# Shaping an antibody against a phage HD domain protein

The target is an HD domain protein, or possibly one domain of it, from an unclassified Caudoviricetes phage. Its site spans helices and loops, with hydrophobic side chains lying beside acidic ones.

Target sequence: MDQVLKAQMVAQFYHGDQKHGGYPYEYHLEMVVKKVEDLYPESPKLKLLQQVAWLHDVVEDTDIDPQFLLEEFGAEVTNAVMVVSKIEGEDLYDYYDRVATNKLAFKVKVADTLSNLEQSCKESMTKRIFKYTNQIQELYGRK

Starting antibody Fv: VH: EVQLVESGGGLVQPGGSLRLSCAASGLTISKYSMRWVRQAPGKGLEWVSLINSKGLISYADSVKGRFIISRHNSKNILYLQMNSLRAEDTAVYFCARHGRLDSRFVWGQGTAVTVSA VL: DIQLTQSPSFLSASVGDRVTITCRASQGFGYLHAWYQQKPGRAPKLLIYALSKLQSGVPSRFSGSGSGTVFTLTISSLQPEDFATYYCQQAFSYTGTFGQGTKLEIK

All structures and binding effects described here are computed predictions, not laboratory measurements. Binder residues carry H: for the heavy chain or L: for the light chain, target residues have no prefix, and numbering is sequential along each chain.

## Step 1: H:Ser103Pro and L:His33Leu

Briefly, what do H:Ser103Pro and L:His33Leu do to binding? They are predicted to improve it, and both are kept.

Neither original residue holds a steady contact. The CDR-H3 proline grazes Ile87, while the CDR-L1 leucine still makes none. Elsewhere, L:Lys53 gains a salt bridge to Glu90 and H:Lys54 loses a hydrogen bond to Tyr14. Neither mutation can be credited alone.

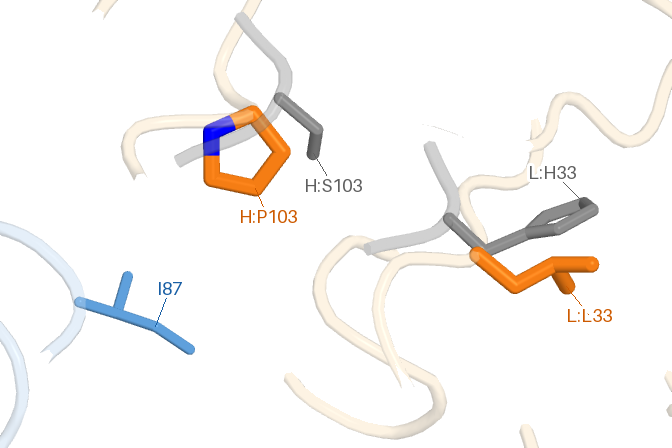
H:Ser103Pro and L:His33Leu with Ile87, showing old side chains in gray, new ones in orange and target residues in blue. Throughout, dashed lines are the polar contacts of just the one model drawn; the text counts only contacts that most of the models share.

## Step 2: L:Tyr31Arg

Where does L:Tyr31Arg stand relative to the best design so far? Behind it in predicted binding, so tyrosine stays.

This CDR-L1 tyrosine hydrogen-bonds to the backbones of Met82 and Ser85 and rests against Met82, Ile87 and Arg98. Arginine gives up those contacts and brings a positive charge near Arg98, which probably repels it.

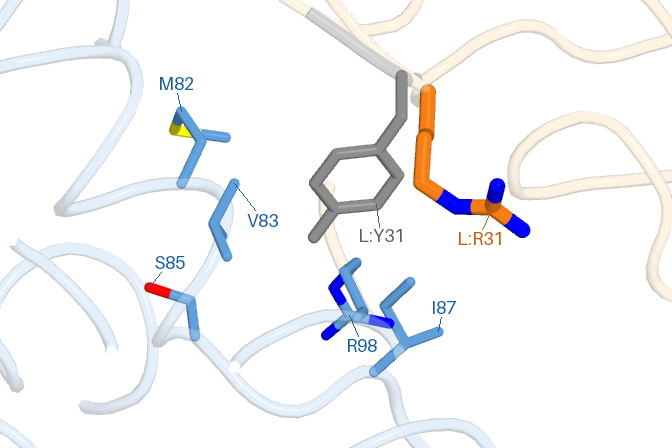
L:Tyr31Arg with Met82, Ser85, Ile87 and Arg98.

## Step 3: L:Phe92Leu

Is the L:Phe92Leu variant a weaker or stronger partner? Much weaker, the prediction suggests, and it is dropped.

In CDR-L3, phenylalanine nestles against Pro66, Gln67, Leu70, Thr78 and Met82, a largely hydrophobic helical patch. With leucine, the antibody cannot be placed reliably. Hydrophobicity alone seems insufficient here.

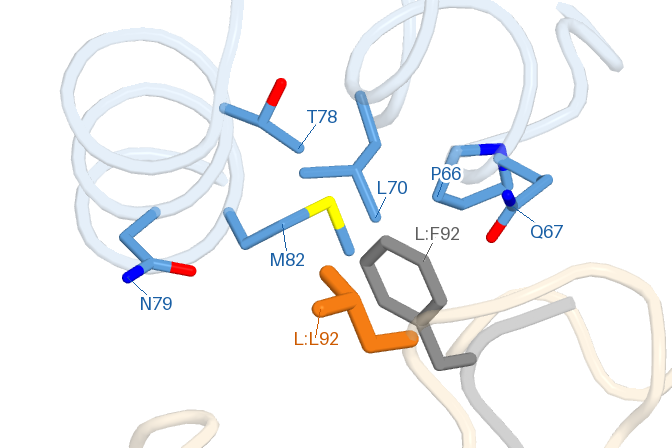
L:Phe92Leu with Pro66, Gln67, Leu70, Thr78 and Met82.

## Step 4: L:Phe92Gly

Will the target be bound less tightly after L:Phe92Gly? Yes, far less tightly in the model, so phenylalanine remains.

Glycine offers no side chain to cover that patch and may also loosen the loop. No dependable binding arrangement emerges.

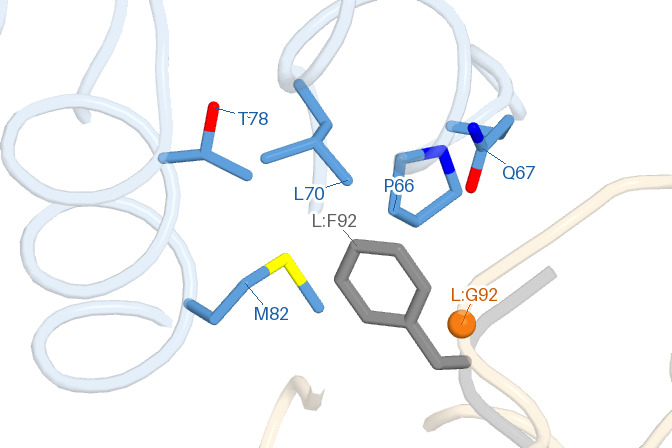
L:Phe92Gly amid Pro66, Gln67, Leu70, Thr78 and Met82.

## Step 5: L:Tyr31Phe and L:Phe92Leu

What is the expected outcome of L:Tyr31Phe with L:Phe92Leu? Probably greatly diminished binding, and neither is kept.

L:Phe31 still meets Met82, Ile87 and Arg98 and adds Val83, but lacks the hydroxyl that bonded to the target backbone. L:Leu92 reaches only Pro66 and Met82. Since that leucine is already costly alone, the hydroxyl's importance remains uncertain.

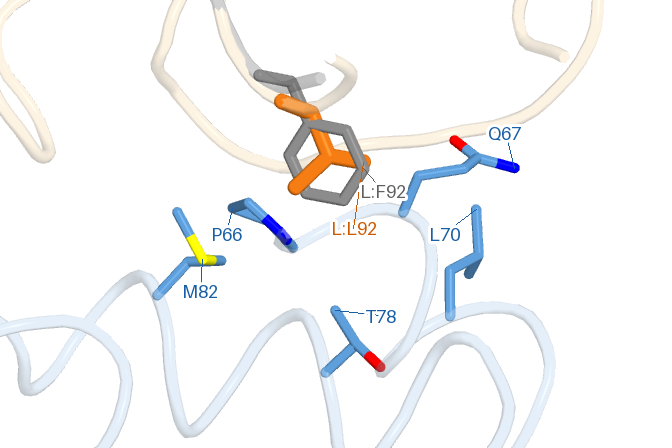
L:Phe92Leu beside Pro66, Gln67, Leu70, Thr78 and Met82.

## Step 6: H:Leu101Thr and L:Tyr31Pro

Would H:Leu101Thr and L:Tyr31Pro be worth keeping? No, predicted binding declines sharply.

H:Leu101, in CDR-H3, touches Val59, Glu60 and Ser85, and its backbone bonds to that of Glu88. Threonine is smaller and more polar, while proline lacks the aromatic ring and hydroxyl of L:Tyr31. Either could be responsible, and the modelled complex is too uncertain to show new contacts.

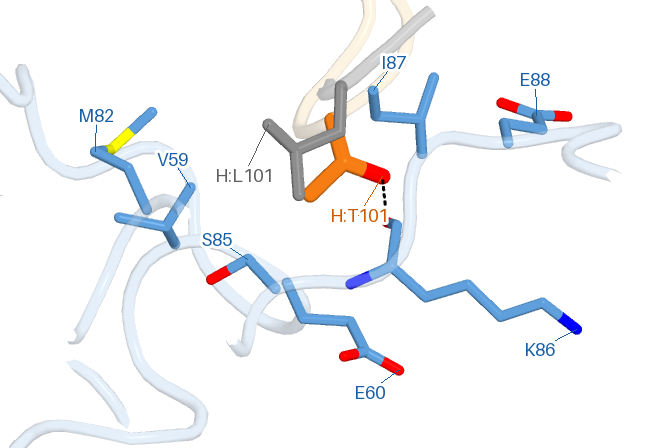
H:Leu101Thr with Val59, Glu60, Ser85 and Glu88.

## Step 7: H:Phe105Gly

In short, how does H:Phe105Gly affect binding? It improves predicted binding and is carried forward.

Neither residue at this CDR-H3 position steadily touches the target. Elsewhere, the H:Ser33 backbone gains a hydrogen bond to Asp63 and L:Tyr94 meets Ile64, while the salt bridge to Glu90 disappears. Glycine may let the loop settle differently.

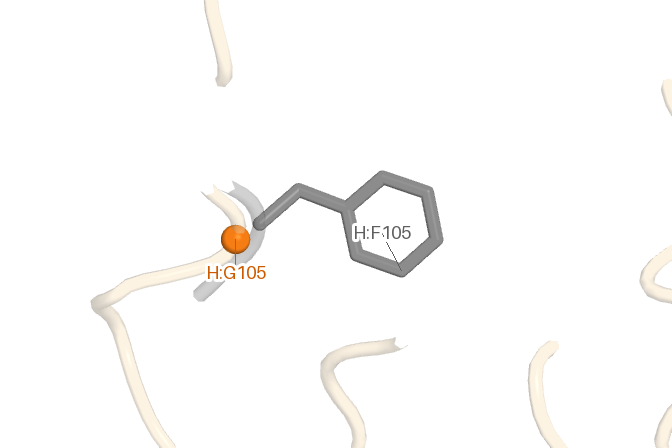
H:Phe105Gly, with the old binder laid onto the new pose and no target residue close enough to draw.

## Step 8: H:Arg104Lys

Where does H:Arg104Lys stand against the best design so far? Ahead in computed binding, so lysine is adopted.

This CDR-H3 mutation preserves the positive charge, and neither side chain has a lasting target contact. L:Tyr94 loses its contact with Ile64. The contacts do not explain the gain.

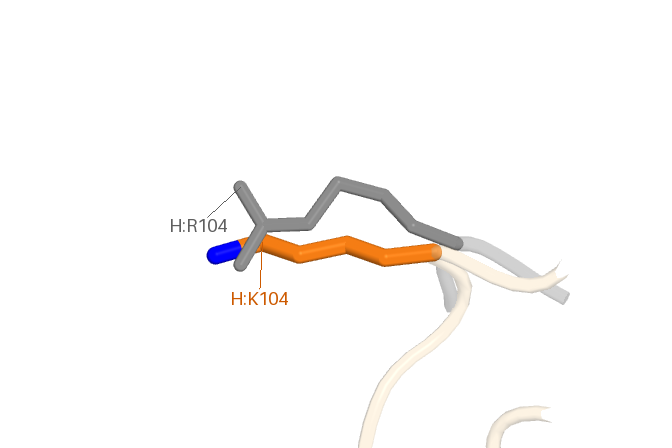
H:Arg104Lys, with no target residue near enough to draw.

## Step 9: L:Tyr31Leu and L:Ser93Asn

Do L:Tyr31Leu and L:Ser93Asn make a weaker or stronger partner? Far weaker, it appears from the model, and both are discarded.

L:Leu31 touches only Arg98, losing tyrosine's hydrogen bond to Met82 and its packing against Met82 and Ile87. In CDR-L3, asparagine meets Gln67 as serine did. Its neighbours lose contacts, L:Phe92 with Thr78 and L:Tyr94 a hydrogen bond to Asp65, so either mutation may contribute.

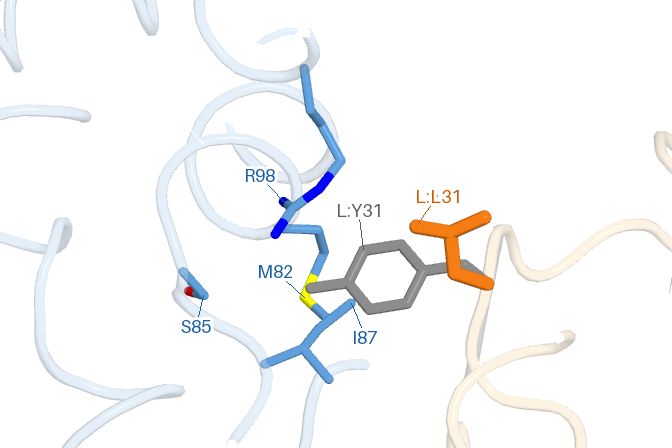
L:Tyr31Leu with Met82, Ser85, Ile87 and Arg98.

## Step 10: L:Phe92Leu and L:Tyr94Lys

Will the target be held less tightly after L:Phe92Leu and L:Tyr94Lys? Yes, much less tightly by prediction, so neither stays.

L:Tyr94, in CDR-L3, lies against Asp65 and hydrogen-bonds to it and to the Asp63 backbone. Lysine might seem suited to this acidic loop, but the variant finds no reliable placement. The accompanying leucine could account for that alone.

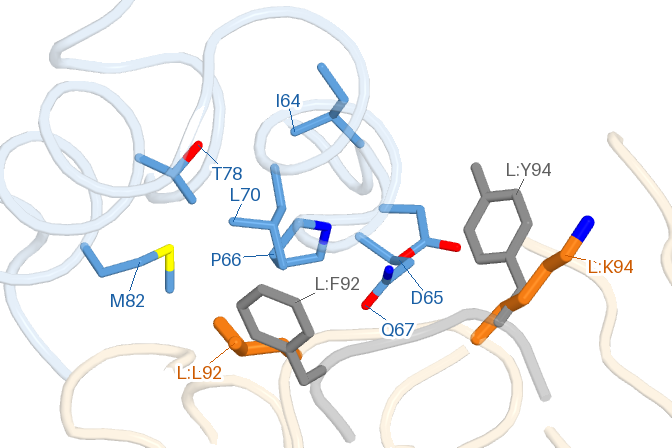
L:Phe92Leu and L:Tyr94Lys with Asp65, Pro66, Gln67 and Leu70.

## Step 11: H:Lys54Glu and H:Asp102His

What should be expected from H:Lys54Glu with H:Asp102His? Probably a large loss of binding, and the pair is dropped.

H:Lys54, in CDR-H2, lies along Phe13 and Tyr14 and bonds to the Phe13 backbone. H:Asp102, in CDR-H3, touches Glu88. Glutamate cannot donate a hydrogen bond as lysine can, and may be unwelcome at an acidic site, but the new contacts cannot be modelled with confidence.

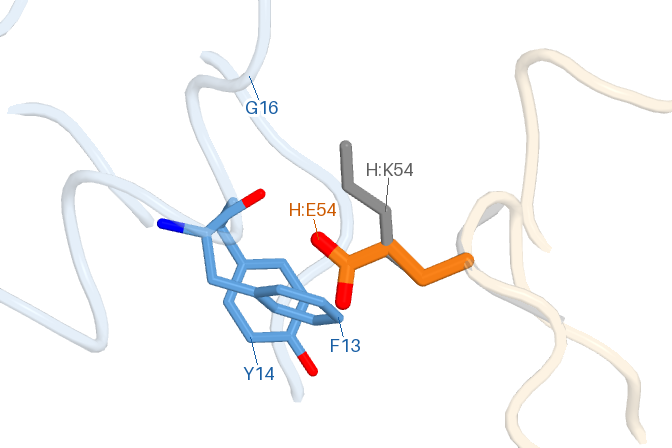
H:Lys54Glu with Phe13, Tyr14 and Gly16, the variant laid onto the earlier design's pose.

## Step 12: H:Arg100Glu and L:Tyr94His

If adopted, would H:Arg100Glu and L:Tyr94His be worth retaining? No, computed binding falls steeply.

H:Arg100, in CDR-H3, hydrogen-bonds to the backbones of Val59, Thr62 and Ile64 and leans on Asp63. Glutamate merely brushes Asp63, Ile64 and Pro66. L:His94 preserves the tyrosine's contacts, so the charge reversal beside an acidic loop is the likelier cause, though it is not tested alone.

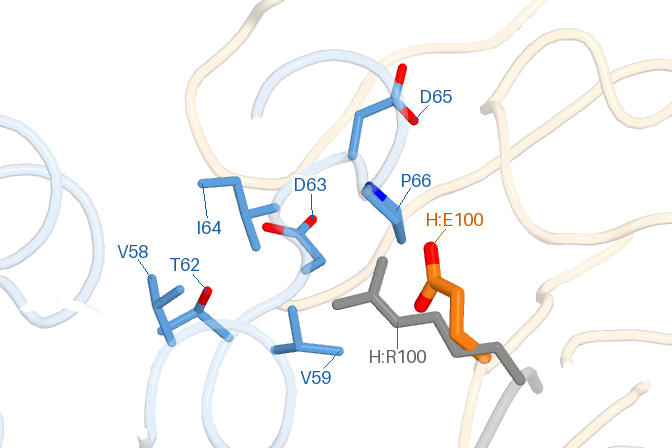
H:Arg100Glu with Val59, Thr62, Asp63, Ile64 and Pro66.

## Step 13: L:Tyr49Arg and L:Phe92His

Briefly, what do L:Tyr49Arg and L:Phe92His do to binding? They are predicted to impair it severely, and neither is kept.

The framework residue L:Tyr49 hydrogen-bonds to the Glu88 backbone. Histidine retains a ring at L:92, but is smaller and more polar than phenylalanine, perhaps a poor match for Pro66 and Leu70. The variant's placement is unresolved, and the two effects cannot be separated.

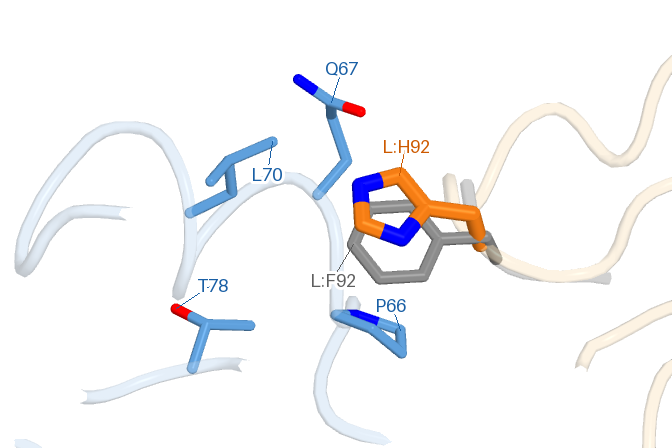
L:Phe92His with Pro66, Gln67, Leu70 and Thr78, the variant laid onto the earlier design's pose.

## Step 14: L:Ala91Leu and L:Thr95Ser

Where do L:Ala91Leu and L:Thr95Ser put the antibody relative to the best design so far? Ahead in predicted binding, and both are kept.

Neither original CDR-L3 residue steadily contacts the target. Leucine just skims Pro66, and serine adds no contact. Elsewhere, H:Arg100 reaches Pro66, L:Tyr94 regains Ile64 and H:Lys104 forms a salt bridge with Glu88, suggesting an indirect benefit from the pair.

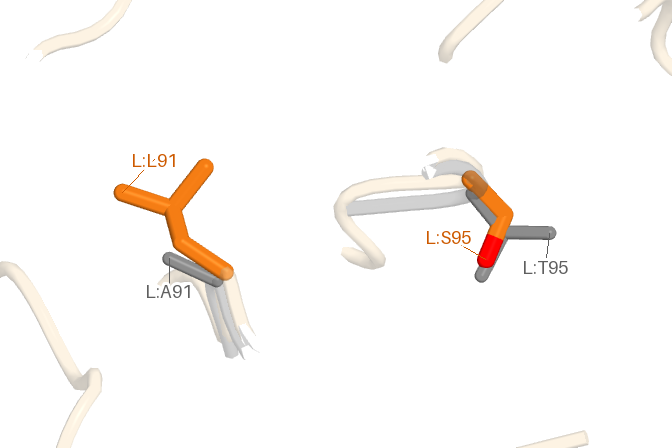
L:Ala91Leu and L:Thr95Ser, with no target residue close enough to draw.

## Step 15: H:Asn52Phe and H:Asp102Lys

Is the variant with H:Asn52Phe and H:Asp102Lys a weaker or stronger partner? Much weaker, the model suggests, so it is set aside.

Lysine removes a like-charge pairing with Glu88 but only grazes Ile87 and Glu88. In CDR-H2, asparagine lightly touches Tyr14 and Asp63, whereas phenylalanine presses against Asp63. H:Ser33 and H:Ser53 lose hydrogen bonds to Asp63, perhaps through crowding. New salt bridges, H:Arg100 to Asp63 and L:Lys53 to Asp94, apparently do not compensate.

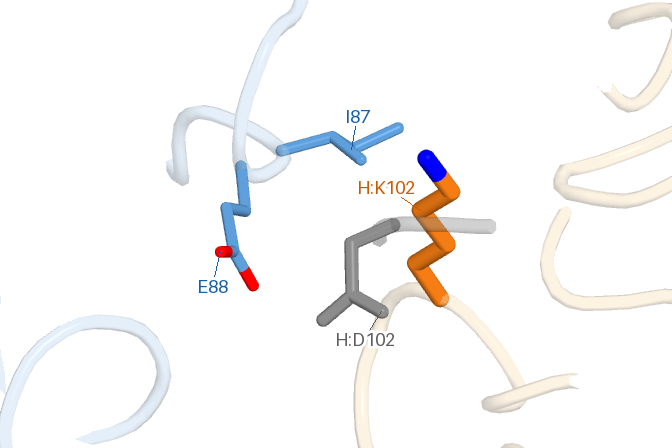
H:Asp102Lys with Ile87 and Glu88, the old binder laid onto the new pose.

## The resulting design

The best design overall comes from step 14 and is predicted to bind far better than the start. It carries H:Ser103Pro, H:Arg104Lys, H:Phe105Gly, L:His33Leu, L:Ala91Leu and L:Thr95Ser.

Final sequence: VH: EVQLVESGGGLVQPGGSLRLSCAASGLTISKYSMRWVRQAPGKGLEWVSLINSKGLISYADSVKGRFIISRHNSKNILYLQMNSLRAEDTAVYFCARHGRLDPKGVWGQGTAVTVSA VL: DIQLTQSPSFLSASVGDRVTITCRASQGFGYLLAWYQQKPGRAPKLLIYALSKLQSGVPSRFSGSGSGTVFTLTISSLQPEDFATYYCQQLFSYSGTFGQGTKLEIK

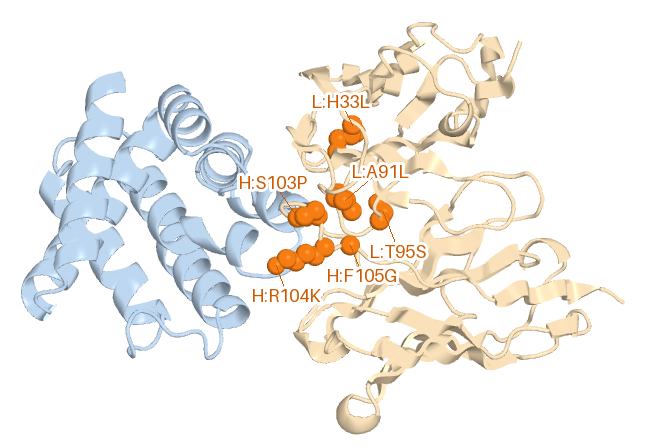
The final complex, with the target pale blue, the binder pale orange and the side chains that differ from the start as orange spheres.

## What this target wants from a binder

The predictions favor large aromatic side chains on the hydrophobic surface: phenylalanine at L:92 against Pro66 and Leu70, and tyrosine at L:31 against Met82 and Ile87. Around the Asp63 loop they favor hydrogen bonding from H:Arg100, L:Tyr94 and the small H:Ser33 and H:Ser53. Hydrophobic H:Leu101 and the hydrogen-bond donors H:Lys54 and L:Tyr49 extend the interface. Evidence for these contacts beyond L:92 and L:31 comes only from modelled structures and paired mutations.

The predictions argue against shrinking L:92 or placing positive charge near Arg98 and, less certainly, against acidic residues at H:54 or H:100 and bulk at H:52. They favor preserving the main contacts while varying nearby loop positions that have little direct contact with the target.